# Mutations in a minibinder against nitrite reductase small subunit NirD

Target, NirD from Actinomycetota: MTAPGRLGDDAVRFDIEPFDGEVFEGEAIVAAEWVDVCAFDDLEPDRGVAALVGDVPVAVFRCWPDDSLHAVANIDPYTGASVIARGVVGSVGDRPVVASPLGKQRFDLRTGEAVDDGAAVRLPVHAVRVEDGRVLISRVPRPA

Starting binder: MREERKEALREIMATYEDIVFDLYREGKIDADTRFILYDPLNILFEAYVEEFGSEIFVLERRRR

Modelled complex:
């Protein structure tokens, strides 16, 4: 099921397989925080998807034309609603952005900064990478 | 009924979004046009969220 607005209470849900690991100081902590979300080829360019990265709702974007991947918190900080994945990707200059479907707030996909409101409001950004064709997302957002 | 309205709004939003995205993916509209065409979708989505709350989409697991 890929239809907008409905994957919560009574829809068939894609089960996210976490990338398990032991919790150790340093590299092990980072490895324990990576979650295998989906195949890279499951992502349609410029169409966002929502994923539960552990218990954290994250919006994932594969951007045309460079196939860059971006992961940001799915919760819109202005409204508190978990909706960012349903936003439309675009650009402001050379900044890739996503426009929240609620209101007109645009967020820089690299930094999480609200483009229209300066740096006062920030969307948490999660590290993302591809390994063996799988999209891995860090459960812990990058430090501000 | 509240449940019937919820399902109808979901179907309308999903159908509309699929059509617009497919046009964009096929190169029949550009990114600016796609952004504009999402305005009616976003109005409906805002009403949906106000009444029913937001839901987290997850990727459907492949079976086979």
């Amino acid at each position: 099921m890929t239809a907008p607005g409905r994957l919560g209470d009574d829809a068939v849900r894609f089960d996210i397989e976490p990338f398990d690991g032991e919790v150790f100081e340093g590299e092990a902590i980072v490895a324990a925080e990576w979650v295998d979300v989906c195949a890279f080829d499951d992502l349609e360019p410029d169409r966002g998807v929502a994923a539960l990265v552990g218990d954290v709702p994250v919006a994932v974007f594969r951007c045309w034309p460079d196939d860059s991947l971006h992961a940001v918190a799915n919760i819109d900080p202005y409204t508190g609603a978990s909706v960012i994945a349903r936003g439309v990707v675009g650009s402001v200059g050379d900044r890739p952005v996503v426009a929240s479907p609620l209101g007109k707030q645009r967020f820089d996909l690299r930094t999480g900064e609200a483009v229209d409101d300066g740096a006062a409001v920030r969307l948490p950004v999660h590290a993302v990478r591809v390994e063996d064709g799988r999209v891995l997302i860090s459960r812990v957002p990058r430090p501000a | 009924m509240r449940e019937e309205r919820k399902e109808a709004l979901r179907e309308i939003m999903a159908t509309y979004e699929d059509i617009v995205f497919d046009l964009y993916r096929e190169g029949k509209i550009d990114a600016d046009t796609r952004f504009i065409l999402y305005d009616p979708l976003n109005i409906l989505f805002e009403a949906y969220v106000e009444e029913f709350g937001s839901e987290i989409f997850v990727l459907e697991r492949r079976r086979r």

All structures and effects on binding described here were computed predictions, and none was measured.

## Trial 1: p.Glu17Phe and p.Glu55Ile

This pair was predicted to be severely damaging, and no reliable binding pose emerged. In the starting template, Glu17 on the binder's first helix formed a salt bridge with target Arg47, while loop residue Glu55 only grazed target Ser82. Losing the salt bridge seemed the likelier cause.

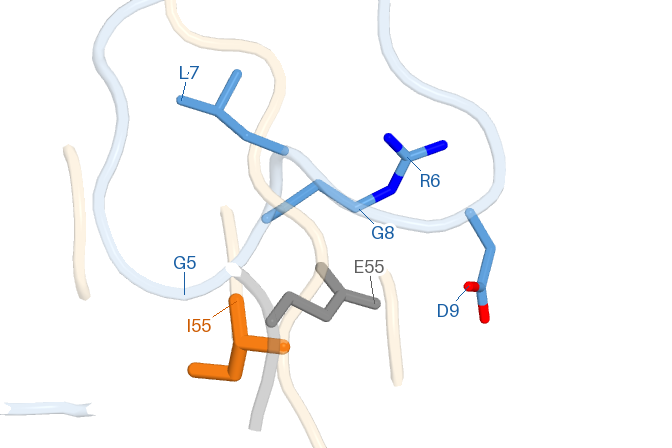
Binder p.Glu55Ile on the template's pose near target Arg6, Leu7 and Asp9, with the old side chain gray, the new one orange and target residues blue. The close-ups each come from a single predicted structure, whose polar contacts are dashed; the description keeps to bonds found in a majority of the models.

## Trial 2: p.Asp18Gln and p.Tyr24His

The variant badly underperformed the template in silico and could not be placed with confidence. On the first helix, Asp18 had paired with target Arg47, and Tyr24 had hydrogen-bonded to and rested against target Asp46. Glutamine lacks the charge and histidine has less reach, so either could have been responsible.

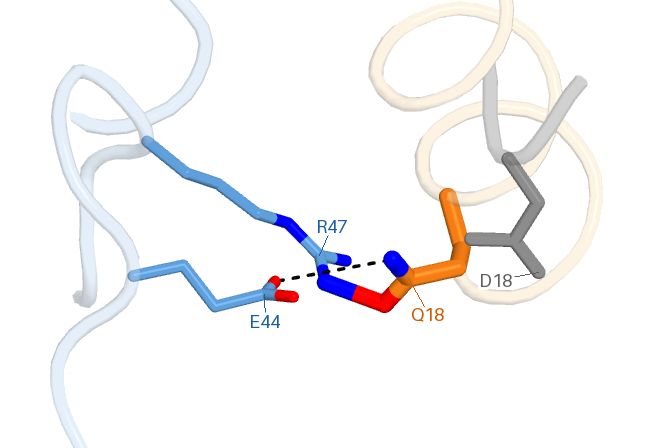
Binder p.Asp18Gln with target Glu44 and Arg47.

## Trial 3: p.Phe45Asn and p.Arg62Tyr

The modelled interface deteriorated, and the pose became uncertain. Phe45, on the binder's second helix, had lain against target Val83, Arg86 and Pro101, whereas loop residue Arg62 had no consistent partner. A small polar amide probably suited that largely nonpolar patch poorly.

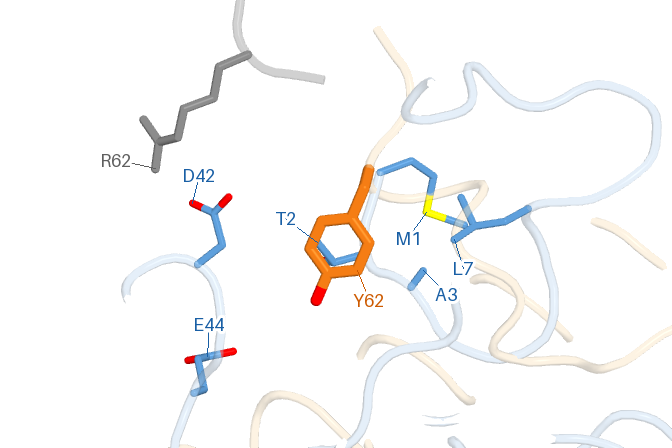
Binder p.Arg62Tyr on the template's pose near target Asp42 and Glu44.

## Trial 4: p.Phe45Leu

This mutation was predicted to be advantageous, and the variant became the template. Leu45 kept the contacts with target Val83, Arg86 and Pro101 and added Leu102. As the pose shifted, binder Glu17 gained a second salt bridge, to target Arg86, and binder Ile56 reached target Ala50. A smaller side chain that remained hydrophobic apparently allowed a better fit.

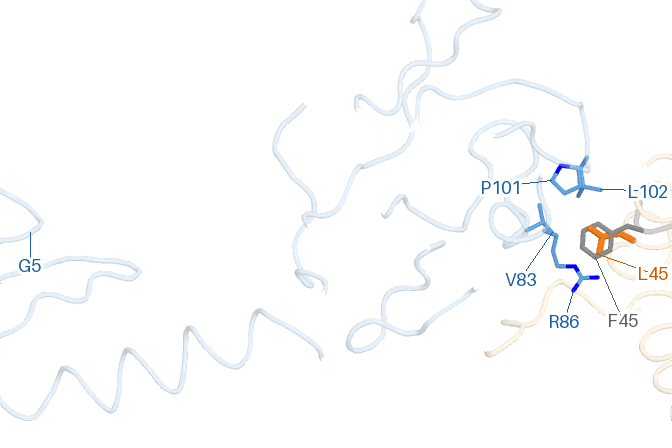
Binder p.Phe45Leu with target Val83, Arg86, Pro101 and Leu102.

## Trial 5: p.Glu17Met and p.Arg62Tyr

The modelled interface deteriorated sharply, with the binder docked differently. Met17 traded the salt bridges to target Arg47 and Arg86 for packing against Arg86, Pro101 and Leu102. Binder Arg62 had sat near the similarly charged target Arg47; Tyr62 instead lay against target Ala50, Ala51, Leu52 and Pro57 and hydrogen-bonded to Ser82. These contacts evidently did not compensate for the lost arrangement.

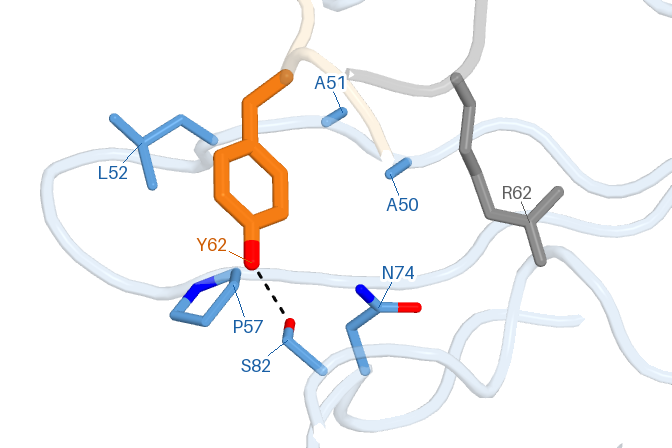
Binder p.Arg62Tyr with target Ala50, Leu52, Pro57 and Ser82, the old binder overlaid on the new pose.

## Trial 6: p.Asn42Val and p.Arg62Lys

Together these were predicted to be highly damaging. Val42, on the second helix, touched target Pro101 as asparagine had, and Lys62 found no lasting partner. The pose shifted, adding hydrogen bonds to target Lys104 and Arg86 but separating binder Leu45 from target Arg86 and binder Ser54 from target Ser82. The contacts did not explain so large a decline.

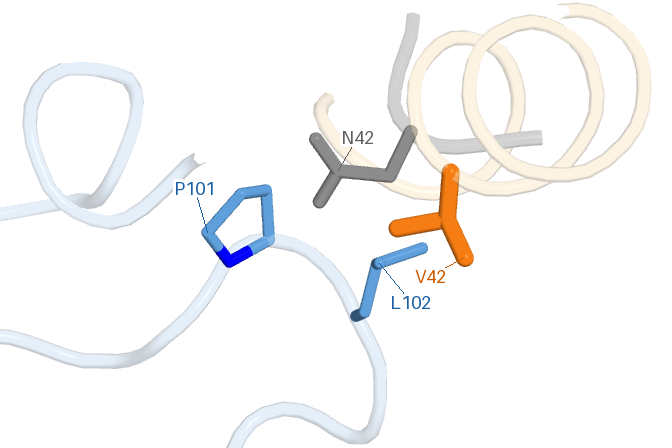
Binder p.Asn42Val with target Pro101 and Leu102.

## Trial 7: p.Asp18Tyr

The mutation underperformed in silico. Tyr18 only brushed target Arg47, with which aspartate had formed a salt bridge, and a shift in pose also cost binder Glu17 its bridge to target Arg86. In this setting, the ring apparently offered little in return.

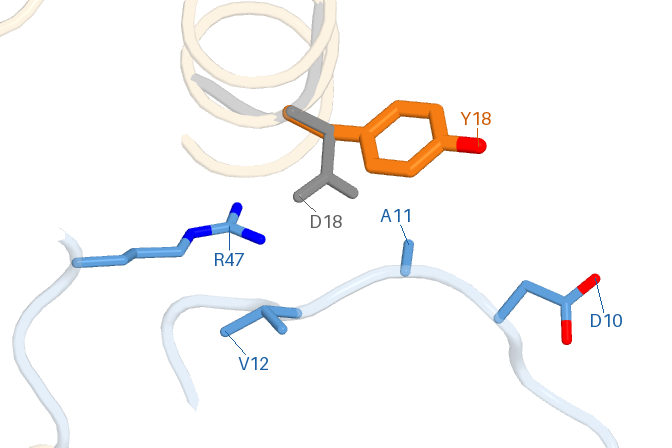
Binder p.Asp18Tyr with target Asp10, Val12 and Arg47, the old binder overlaid on the new pose.

## Trial 8: p.Tyr24Leu and p.Leu45Met

The variant fell far below the template in silico, with no dependable pose. Leucine could not reproduce the hydrogen bond from binder Tyr24 to target Asp46, and flexible methionine may have fitted less well than Leu45 around target Val83 and Leu102. Their effects could not be separated.

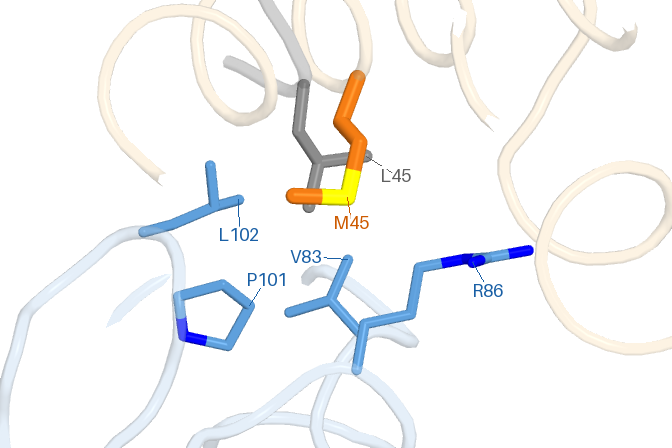
Binder p.Leu45Met with target Val83, Arg86, Pro101 and Leu102.

## Trial 9: p.Glu17Met

On its own, this mutation was predicted to be severely damaging, and docking became unreliable. Neutral methionine could not form the salt bridges to target Arg47 and Arg86, which suggested that binder Glu17 anchored the pose.

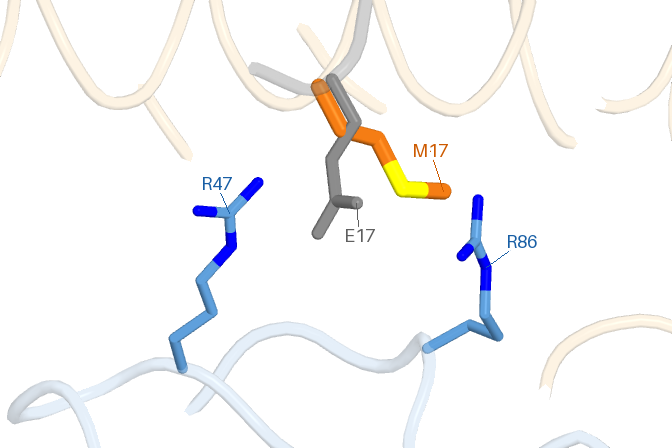
Binder p.Glu17Met on the template's pose with target Arg47 and Arg86.

## Trial 10: p.Asp18Tyr and p.Tyr38His

The modelled interface improved, and both mutations entered the template. In place of the aspartate's salt bridge, Tyr18 lay against target Arg47 and hydrogen-bonded to it and to Glu44. His38, on the second helix, retained tyrosine's contact with target Val88. In the binder's tail, Leu59 gained a backbone hydrogen bond to target Arg47 and contact with Arg86, while Arg61 paired with target Glu44. Binder Phe35 lost contact with target Lys104.

Since p.Asp18Tyr alone had underperformed, the smaller ring at position 38 may have let Tyr18 settle into place, although His38 was never tested alone.

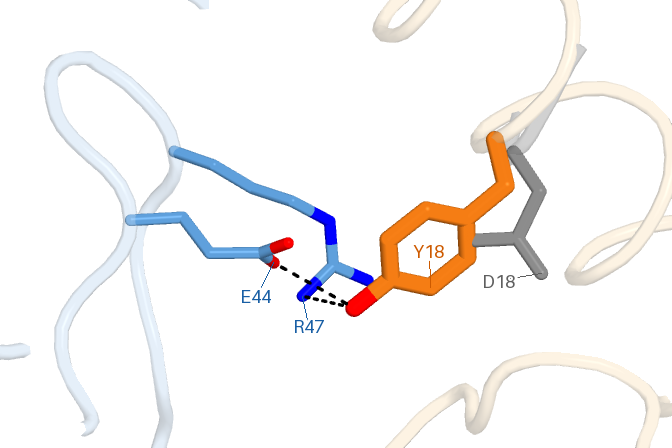
Binder p.Asp18Tyr with target Glu44 and Arg47.

## Trial 11: p.Glu17Asp and p.Tyr24Leu

A steep deterioration of the modelled interface followed, leaving no credible pose. Asp17 kept the charge but may have been too short to bridge target Arg47 and Arg86. Leu24 also removed the hydroxyl available to target Asp46, so the blame remained ambiguous.

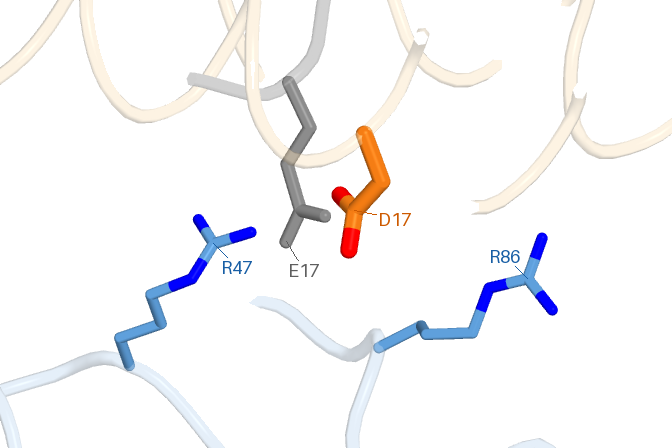
Binder p.Glu17Asp with target Arg47 and Arg86.

## Trial 12: p.Glu17Lys and p.Ser54Ala

This combination underperformed by a wide margin in silico and yielded no trustworthy pose. Lys17 put a positive charge where glutamate had engaged two target arginines, probably causing repulsion. Loop residue Ser54 had touched target Ala81 and Ser82 and hydrogen-bonded to the latter's backbone; alanine lacks its hydroxyl.

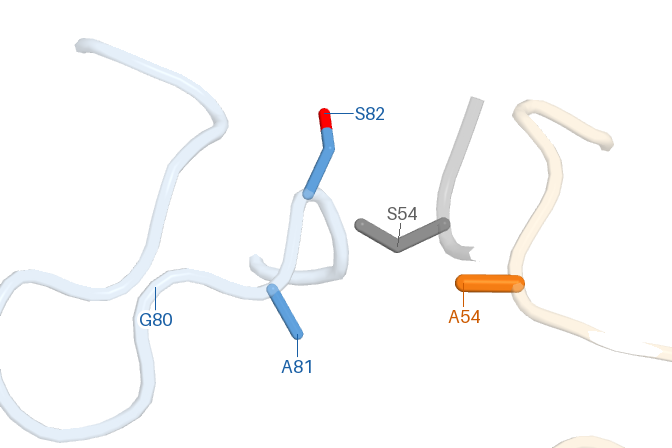
Binder p.Ser54Ala with target Gly80, Ala81 and Ser82.

## Trial 13: p.Asn42Asp and p.Leu59Lys

The pair was predicted to be damaging. Asp42 stayed against target Pro101 and gained a salt bridge to Lys104, but Lys59 gave up leucine's contacts with target Arg47 and Arg86 and merely skimmed Leu52. In the shifted pose, binder Tyr24 lost its hydrogen bond to target Asp46. The two arginines may have repelled the new lysine.

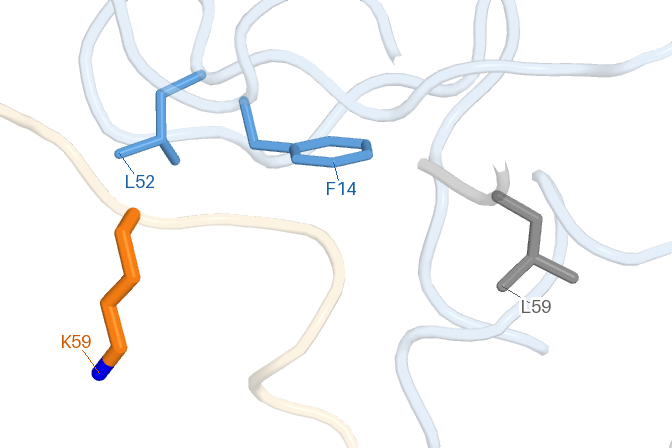
Binder p.Leu59Lys with target Phe14 and Leu52, the old binder overlaid on the new pose.

## Trial 14: p.Glu17Tyr and p.Ile56Ala

The modelled interface deteriorated greatly, and no convincing pose remained. Tyr17 removed the charge that paired with target Arg47 and Arg86. Alanine was also probably too small to cover target Ala50, Leu52 and Pro57, as Ile56 in the binder's tail had done.

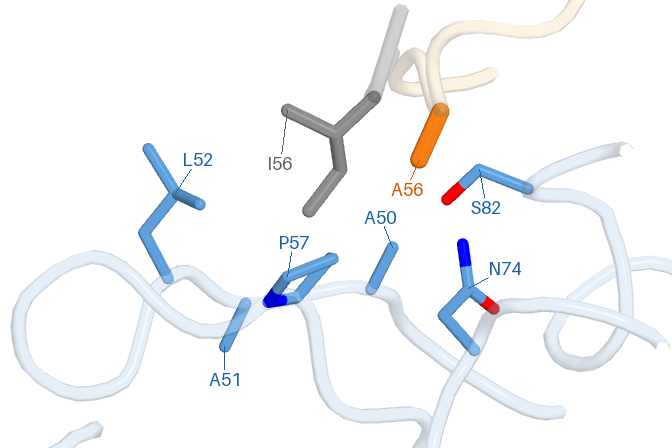
Binder p.Ile56Ala on the template's pose with target Ala50, Leu52 and Pro57.

## Trial 15: p.Arg25Met and p.Arg34Leu

These mutations were predicted to be very damaging, with the binder's position left unresolved. Arg25, on the first helix, had only marginal contact with target Glu44. Arg34, on the second, had hydrogen-bonded to the backbone of target Asp46 and leaned on Val88, making it the more plausible loss.

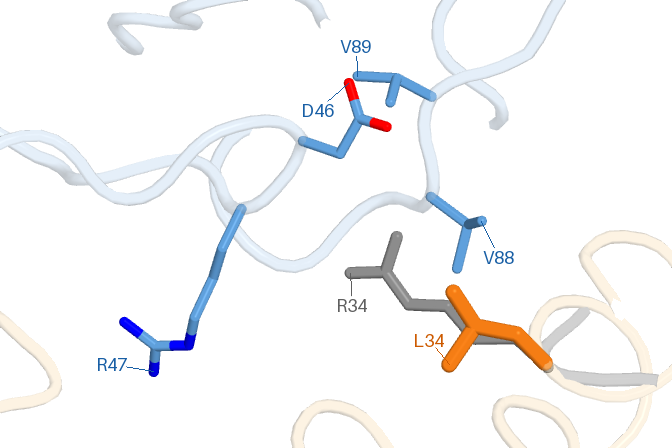
Binder p.Arg34Leu on the template's pose with target Asp46, Arg47 and Val88.

## Trial 16: p.Glu17Arg and p.Ser54Asp

The variant underperformed in silico. Arg17 replaced the two salt bridges with hydrogen bonds to the backbone of target Arg86 and Gly87, while Asp54 kept serine's hydrogen bond to target Ser82. The pose shifted, bringing binder Phe21 and Tyr24 against target Trp64 but pulling binder Tyr18 from target Glu44 and Arg47. The charge reversal at position 17 probably drove this rearrangement.

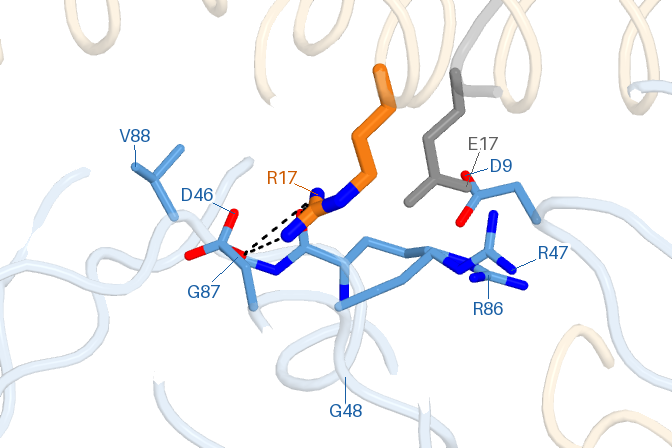
Binder p.Glu17Arg with target Arg47, Arg86 and Gly87.

## Trial 17: p.Phe21Tyr and p.Phe57Leu

This pair outperformed the template in silico and was carried forward. Tyr21, on the first helix, preserved phenylalanine's packing against target Glu44 and Arg47, and added packing and a hydrogen bond to the backbone of Pro45. In the tail, Phe57 had hardly reached target Ala50, whereas Leu57 hydrogen-bonded through its backbone to target Arg86. Binder Tyr18 and Arg25 also gained packing with target Glu44 and Pro45, respectively. Either mutation could have supplied the benefit.

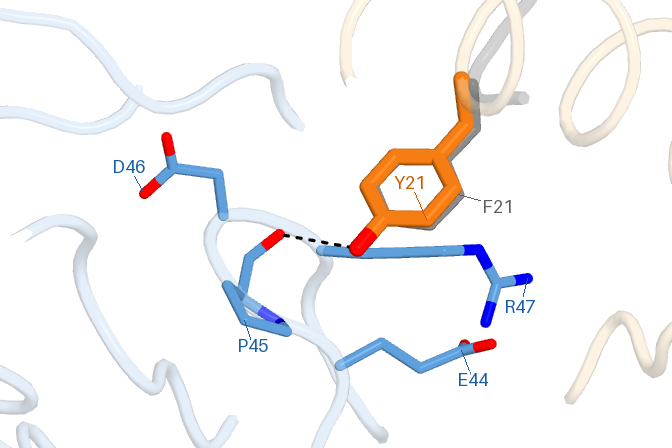
Binder p.Phe21Tyr with target Glu44, Pro45, Asp46 and Arg47.

## Trial 18: p.Tyr21Arg and p.Tyr24Ile

The prediction was strongly damaging, and the binder had no well-defined pose. Both tyrosines had packed and hydrogen-bonded along the target loop from Glu44 to Arg47. Isoleucine offered no hydroxyl to target Asp46, and the new arginine may have been repelled by target Arg47.

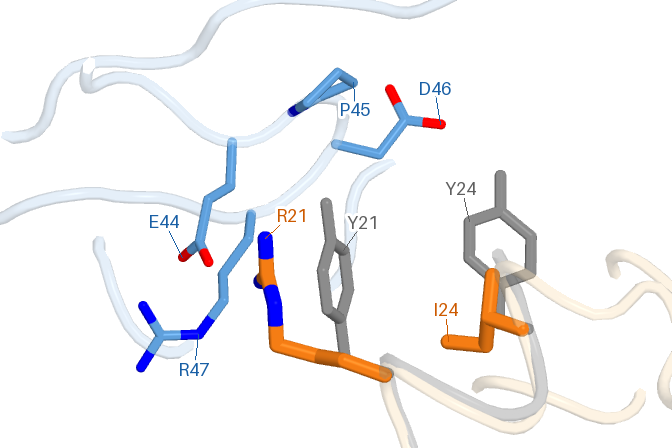
Binder p.Tyr21Arg and p.Tyr24Ile on the template's pose with target Glu44, Pro45, Asp46 and Arg47.

## The final design and what the predictions favored

The best design came from trial 17 and carried p.Asp18Tyr, p.Phe21Tyr, p.Tyr38His, p.Phe45Leu and p.Phe57Leu. It far outperformed the starting binder in silico, with a confidently modelled interface.

Final binder: MREERKEALREIMATYEYIVYDLYREGKIDADTRFILHDPLNILLEAYVEEFGSEILVLERRRR

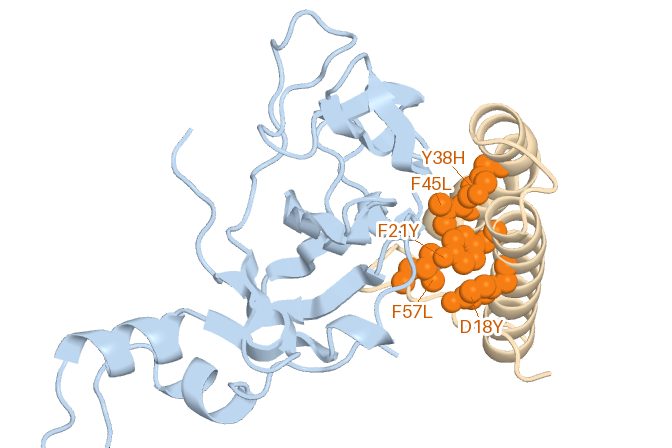
The final complex, with the target pale blue, the binder pale orange and side chains differing from the start as orange spheres.

The predictions favored glutamate at binder position 17, bridging target Arg47 and Arg86; every variant that replaced it fared worse. Along the target's Glu44 to Arg47 loop, they favored rings that could both pack and hydrogen-bond: binder Tyr21, Tyr24 and, when accompanied by His38, Tyr18. Binder Arg34 supplied another hydrogen bond to that loop.

Nonpolar target surfaces were best met by binder Leu45 at Val83, Pro101 and Leu102, by Ile56 at Ala50, Leu52 and Pro57, and by Phe35 and His38 at Val88. In the binder's tail, Ser54 hydrogen-bonded to target Ser82, while the backbones of Leu57 and Leu59 engaged the two target arginines.

Although much of the evidence came from paired mutations, the predictions argued against removing the charge at binder position 17, replacing Tyr24 or Arg34, making position 45 polar, or bringing new positive charge near target Arg47 and Arg86.